# Side-chain swaps in a minibinder against the thermosome

The target was a sequence from the thermosome, the chaperonin of the archaeon Thermoplasma acidophilum. Its site combined a helical face bearing I50, F53, L54 and E57, loop stretches at P30–P36 and L42–D46, and a largely charged patch of K80, D83, D84, M85, R99 and R100.

Target sequence: MNGIIVDKEKVHPGMPDVVKDAKIALLDAPLEIKKPEFDTNLRIEDPSMIQKFLAQEENMLREMVDKIKSVGANVVITQKGIDDMAQHYLSRAGIYAVRRVKKSDMDKLAKATGASIVSTIDEISSSDLGTAERVEQVKVGEDYMTFVTGSKNHHHHHH

Starting binder, 67 residues: SEEEEIKASLGRLLDIAADALENGDPDDPDDREHLNYLFDRLKIIRSVFANDPKYKEFIEAFDKILQ

Predicted starting complex, target first:
């Protein structure tokens, strides 16, 4: 069987159990909130400002997911973390996602699927995506894992 | 109410920090930077509520995470 098992399950129960005709984004980048890059200090001086602050952070995560979806991804596999709200946005977008995937598995997936591993989400393009016939959650013993099968780059040979 | 919305927001802040602390890799610079940011924001938010008895349970939870 031409497939790769990744010892990580989908990060959110609302994500699909099976993705056919997978378009896979491989990331060495977190889907996590981070300090804004502008010269603004975190300033929460009043209790009513907390809701606005959280909304701005949630928008940051939503924009990351929107970018990934805009290039055609329906699977996300990252070496890094995924914040809970990013998991929610990925699930709403119908994207199967796993986090904390080890480097050796990322390298195998890149070779098998033809994906380029992207370290800056804003720079992702459709040409970075890998392909596979199927990505699915599978049960192995008592654990759930991710099984990637039918990758189209698997038999490519350089001459 | 505004109080109930604020308490929900404080709970989300606590949950995000607790998850990062439990699931982050201390050897990964991205995880360290993420946790540092979450702690910095918790400290600032804690100072806003520190002396308001309505939010005492959240202050205690903040202190437990921040140690």

All structures and binding outcomes here were computed, and none was measured. In each round a script made two swaps in the parent, the best design so far. Swaps always refer to the binder, which met the target with two helices and their connecting loop.

## The helical face and the loop around target I44

Round 1 combined I6→L in the first helix with I44→E in the second. The old isoleucines lay against target P47 and L42, respectively. The variant ranked higher and became the parent. L6 now touched target Q51, E44 met target I44, and the first helix gained contacts with target L54 and M85. That closer fit may explain the gain, which cannot be assigned to either swap alone.

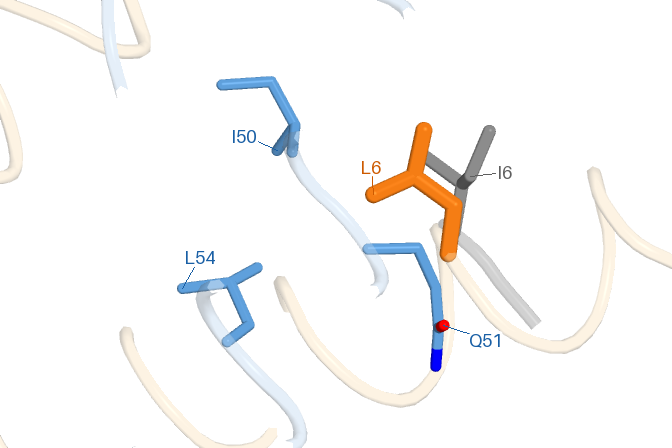
I6→L near target I50, Q51 and L54, with the old binder overlaid on the new pose (old side chain gray, new orange, target residues blue). These views use one predicted model apiece and draw its polar contacts as dashes; some don't hold up in repeat predictions, and the text doesn't count them.

Round 2 tested S9→E and F49→A, at residues resting on target L54 and I50, respectively. The pair was predicted to be tolerated without benefit, and the parent stayed. E9 still touched L54 but approached the like-charged target E58, while A49 made no lasting contact. A salt bridge from binder D28 to target K80 may have compensated.

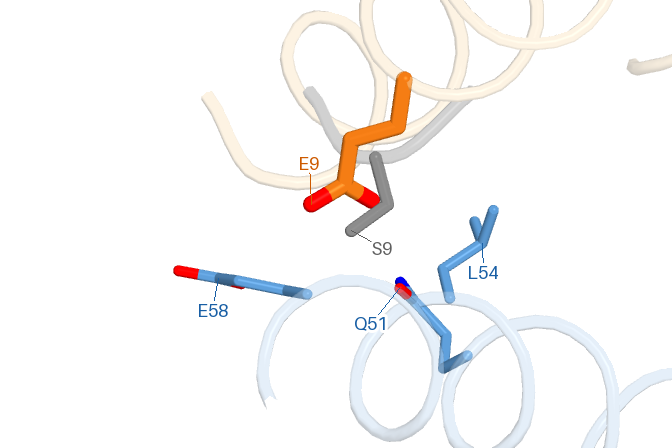
S9→E near target Q51, L54 and E58.

In round 3, E5→Q changed a residue that grazed target Q51, and E44→I reversed the earlier swap beside target I44. The modelled interface deteriorated. Both new residues kept the same partners, so local contacts explained little, although binder I16 lost touch with target M85.

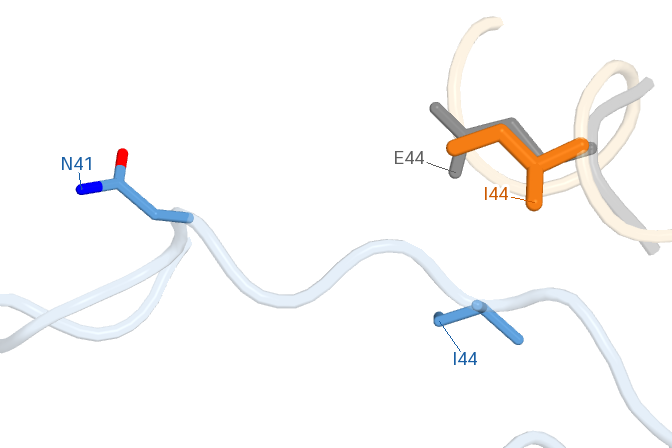
E44→I beside target N41 and I44.

Round 4 introduced L13→I and I45→E where the binder pressed on target L54 and I44, respectively. This was predicted to be severely damaging, and no reliable bound structure emerged. Burying a carboxylate against a hydrocarbon side chain is costly, and isoleucine's branch near the backbone may have fitted position 13 poorly.

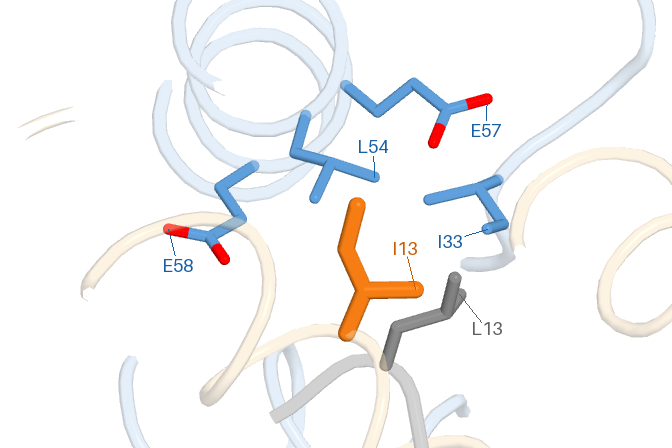
L13→I near target I33, L54 and E57, with the variant overlaid on the earlier pose.

Round 5 applied E44→D and I45→M to neighbors that both touched target I44. The design ranked lower. D44 had no stable partner and M45 shifted to target I50. Aspartate keeps the charge but is a carbon shorter, which suggests that reach mattered at position 44.

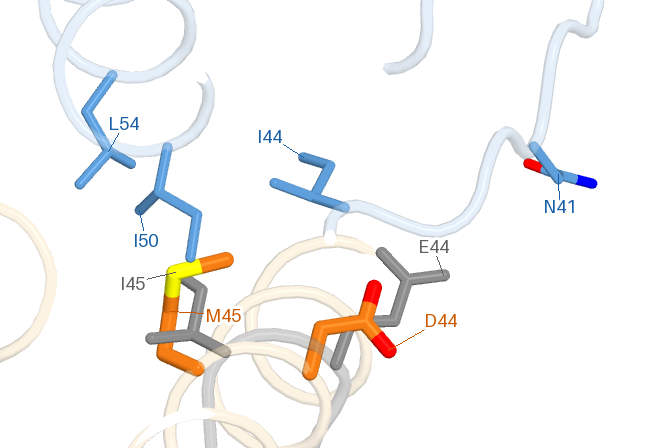
I45→M and E44→D near target I44, I50 and L54.

## The target's I33–P36 stretch and its surroundings

Round 6 paired L13→E with Y37→I. L13 sat on target L54, while Y37 lay along target I33, K34 and K35 and hydrogen-bonded to E57. The swaps were predicted to destabilize the complex greatly. E13 brought a negative charge near target E57, and I37 reached only K35 and P36. Repulsion and loss of the broad ring probably both contributed.

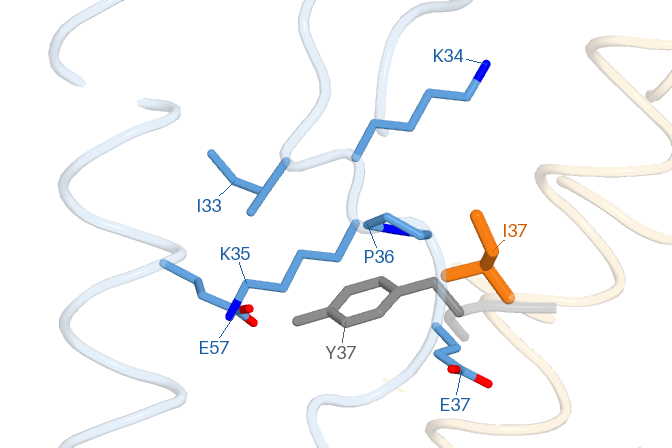
Y37→I beside target I33–P36 and E57.

Round 7 made G24→E, at a loop residue that brushed target R100, and Y37→W on the I33–K35 stretch. The variant ranked far lower. E24 approached the acidic target E32 and D83, a likely source of repulsion. W37 added contact with target P36 but lacked the hydrogen bond to E57.

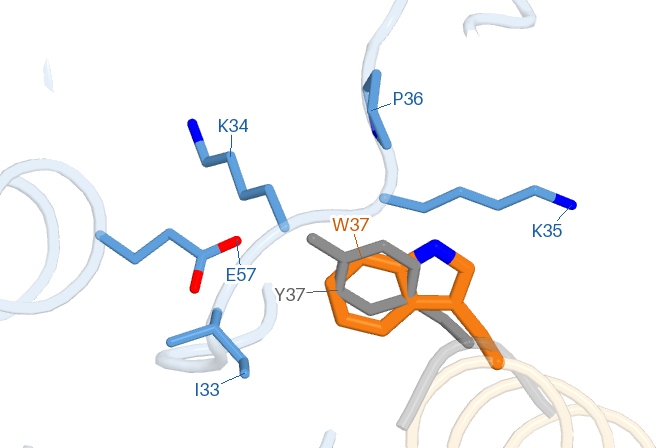
Y37→W beside target I33–P36 and E57.

Y37→W recurred in round 8 with N23→H, at a residue hydrogen-bonded to target R100 through backbone atoms. The modelled interface deteriorated sharply. H23 rested on target R99 instead, and W37 spread over P36 and F53, again without bonding to E57. Tryptophan was the shared suspect in these two rounds, perhaps because its bulk suited the site poorly.

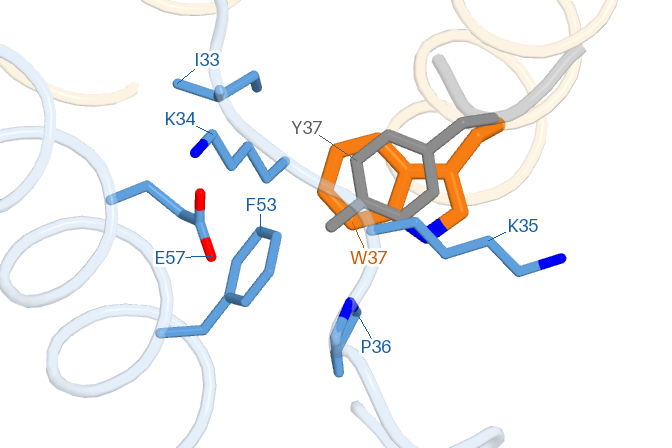
Y37→W among target I33–P36, F53 and E57.

Round 9 took on both binder partners of target E57 with Y37→F and R41→L. Y37 hydrogen-bonded to it, and R41 formed a salt bridge while touching target I44 and F53. The pair was predicted to be harmful. F37 still covered I33–K35 and L41 still met F53, but both polar links vanished, suggesting that nonpolar contact could not replace them.

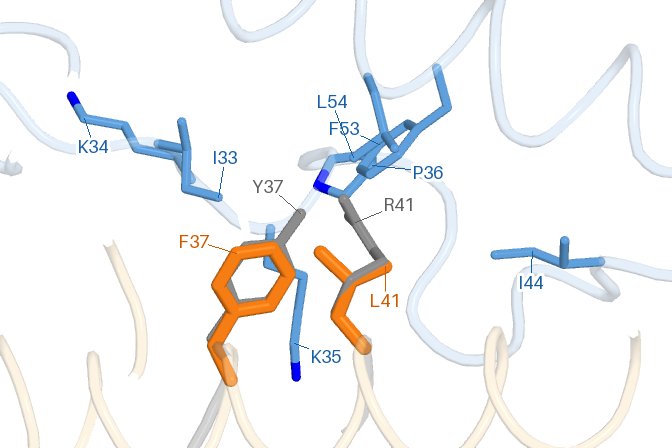
Y37→F and R41→L near target I33–P36, I44 and F53.

Round 10 placed I16→Y against target D83 and M85, and H34→Y where histidine touched target E32 and I33 and hydrogen-bonded to D83 and the I33 backbone. The result ranked lower. Y16 reached target I33, D83 and D84 and bonded to the M85 backbone. Y34 kept the bond to D83 but lost that to I33. Two larger rings may have crowded this region.

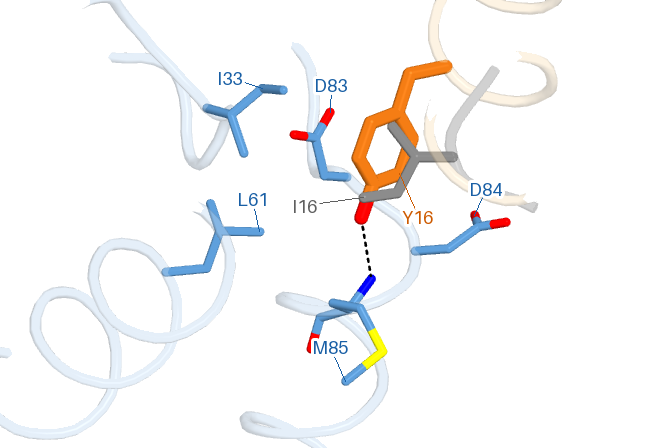
I16→Y near target I33, D83, D84 and M85.

## Contacts from target L54 to D83 and D84

Round 11 combined E5→K, at the residue grazing target Q51, with S9→E over target L54. The combination was predicted to be advantageous and became the parent. K5 had no persistent target contact and E9 stayed on L54. Elsewhere, binder R12 gained a salt bridge to target D84, and binder L13 reached target F53. Lysine and glutamate a helical turn apart can attract each other, which might have steadied the first helix.

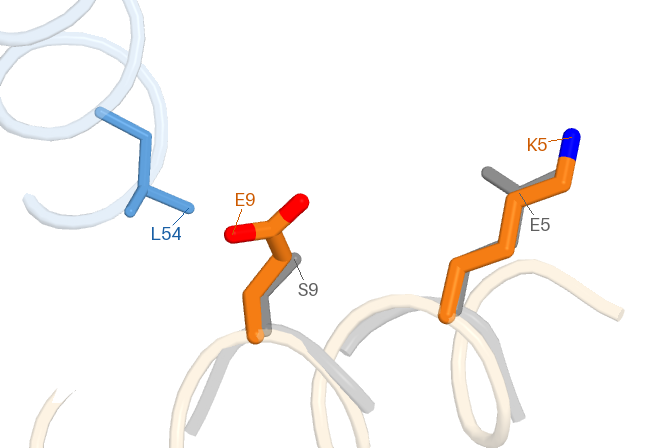
S9→E and E5→K with target L54, the old binder overlaid on the new pose.

Round 12 tried H34→N and E44→I. In this parent, H34 touched target E32 and I33 and bonded to D83, while E44 lay on target R43 and I44 and bonded to the latter's backbone. The variant ranked far lower and could not be placed with confidence. Asparagine lacks histidine's ring and isoleucine's side chain cannot hydrogen-bond, so two separate anchors may have weakened together.

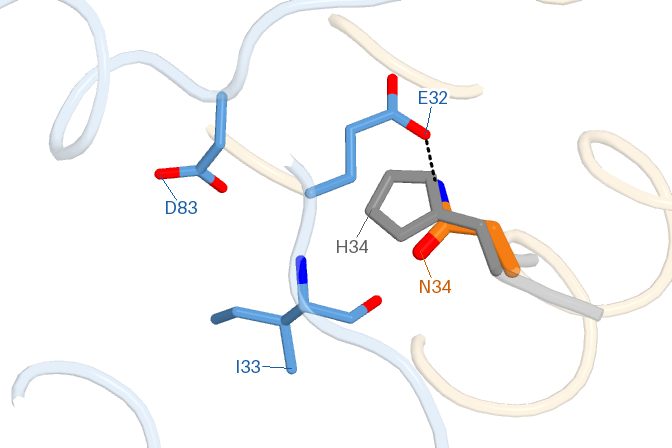
H34→N near target E32, I33 and D83.

## The second helix and the flanking charged residues

Round 13 made Y37→D, where the ring now spanned target I33–P36 and F53, and L38→F over target I33. These swaps were predicted to be highly damaging, leaving the binding geometry uncertain. Aspartate could hardly cover the tyrosine's surface, and phenylalanine may have been too bulky next door.

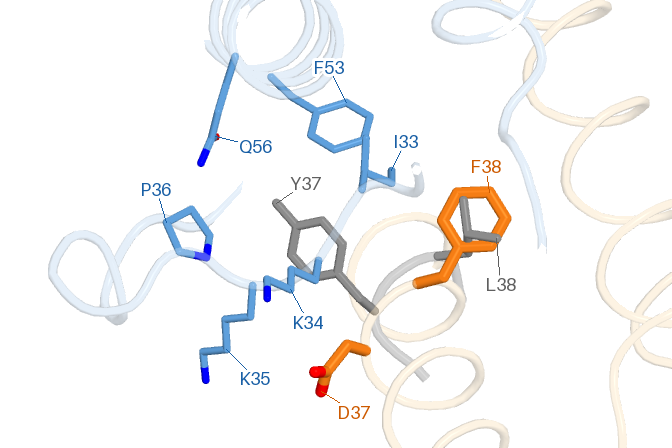
Y37→D and L38→F near target I33–P36 and F53, with the variant overlaid on the earlier pose.

In round 14, E44→Q altered the residue bonded to the target I44 backbone, and I45→F enlarged the one on target I44 and I50. Strong destabilization of the complex was predicted. Q44 only skimmed I44, without the bond. F45 additionally reached target F53, but binder L13 lost F53 and binder R12 lost target D84, as though the ring had displaced the first helix.

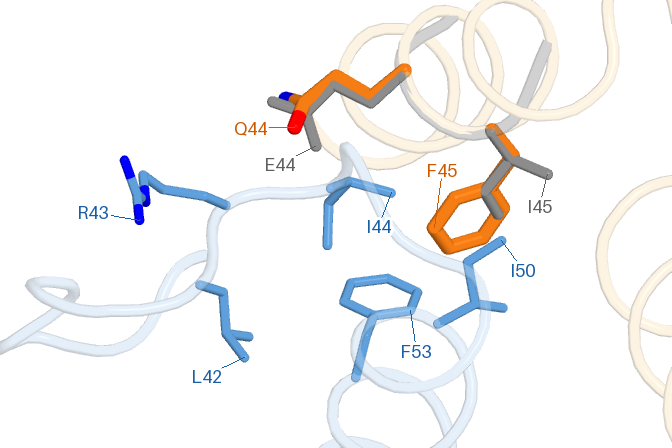
I45→F and E44→Q near target R43, I44, I50 and F53.

Round 15 shortened two residues through Y37→A, along target I33–P36 and F53, and E44→N, on target R43 and I44. The modelled interface deteriorated markedly. A37 touched only K35, and N44 scarcely met I44. Binder R41 regained its salt bridge to target E57, apparently too little to offset the lost coverage and backbone bond.

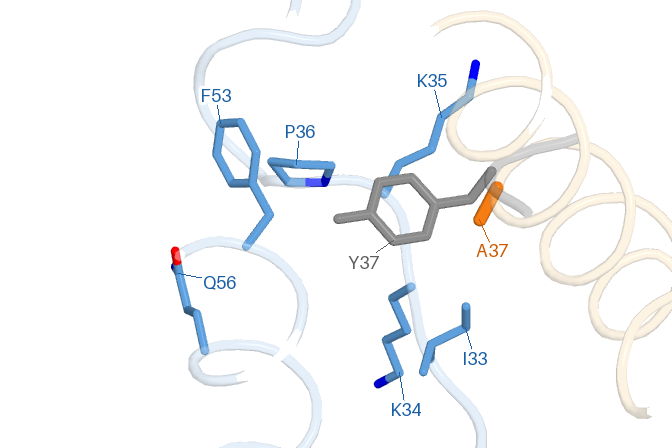
Y37→A beside target I33–P36 and F53.

Round 16 combined R12→F with D31→E. R12 contacted target M85 and paired with D84, while D31 paired with target R100 close to the like-charged E32. The design ranked far lower, with no dependable pose. Phenylalanine cannot form a salt bridge, a plausible cause, although the longer acid at position 31 may also have interfered.

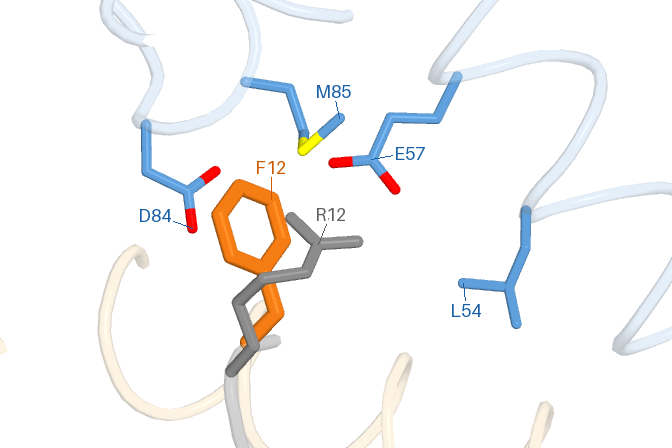
R12→F near target E57, D84 and M85, with the variant overlaid on the earlier pose.

Round 17 introduced Y37→R along target I33–P36 and F53, and F49→L on target I50. The pair was predicted to be very harmful, and its placement was unresolved. Since even alanine at position 49 had been tolerated in round 2, suspicion fell on R37, which would replace a flat ring with a positive charge near target K34 and K35.

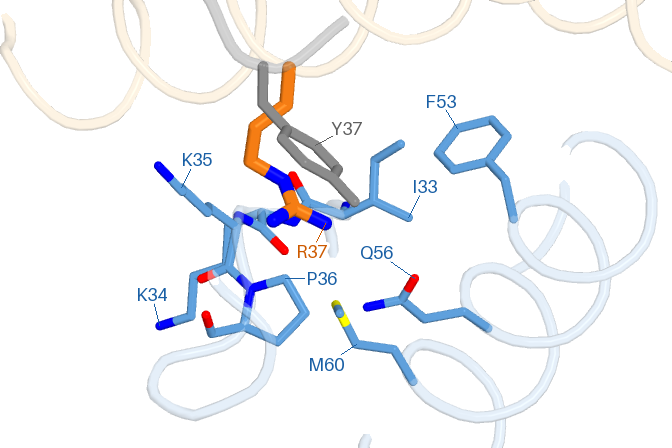
Y37→R near target I33–P36 and F53, with the variant overlaid on the earlier pose.

Round 18 made two conservative swaps: I16→V against target D84, and D40→E at a position without a regular target partner. The variant ranked higher and was kept. V16 remained on D84, E40 just reached target K35, and binder Y37 gained a hydrogen bond to target Q56. That bond and attraction between E40 and K35 may have helped, though the swaps were not separated.

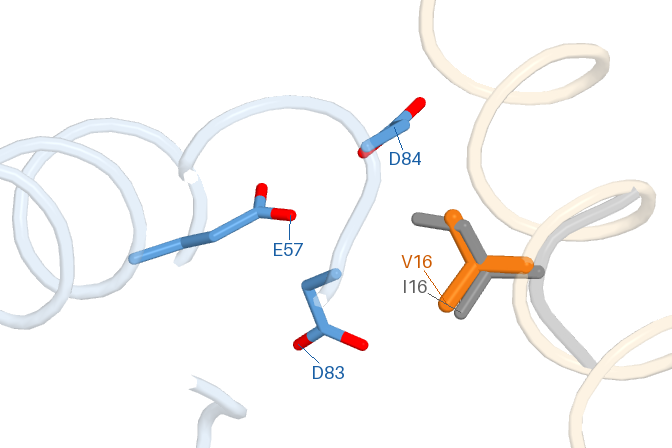
I16→V near target E57, D83 and D84.

## The complete interface

The round 18 design was the best overall, ranking far above the start with a confidently predicted interface. It carried E5→K, I6→L, S9→E, I16→V, D40→E and I44→E.

Final binder: SEEEKLKAELGRLLDVAADALENGDPDDPDDREHLNYLFERLKEIRSVFANDPKYKEFIEAFDKILQ

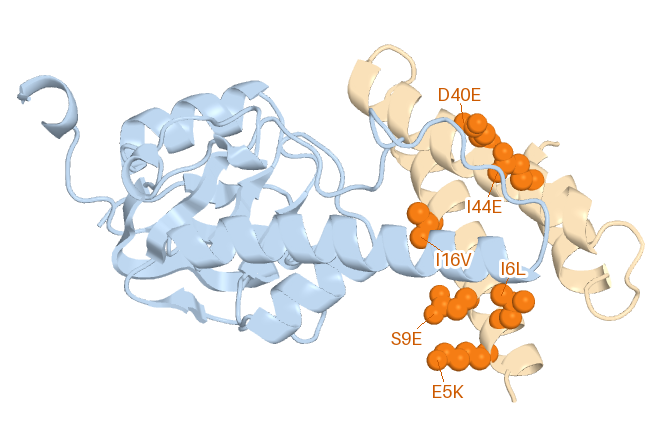
The final complex, with the target pale blue, the binder pale orange and side chains that differ from the start as orange spheres.

Because swaps came in pairs, preferences at single positions remain inferences. The predictions favored tyrosine at binder position 37, its ring covering target I33–P36 and F53 and its hydroxyl available to Q56 or E57. Every variant replacing it ranked lower. They also favored moderately sized aliphatic residues, with binder L13 on target F53 and L54, L38 on target I33, and I45 on target I44 and I50.

Around this core, the favored polar residues were binder H34 bonding to target E32 and D83, R41 reaching the target L42 backbone, and a full-length glutamate at position 44 bonding to the target I44 backbone. Salt bridges in the final model joined binder R12 to target E57 and D84, D19 to R99, D28 and D30 to K80, and D31 to R100.

The predictions disfavored variants with acids at binder positions 13, 24 or 45, larger rings at 16, 34, 37, 38 or 45, or loss of the arginines at 12 and 41. They favored preserving the core and adjusting its edges, where additional contact alone did not guarantee a higher rank.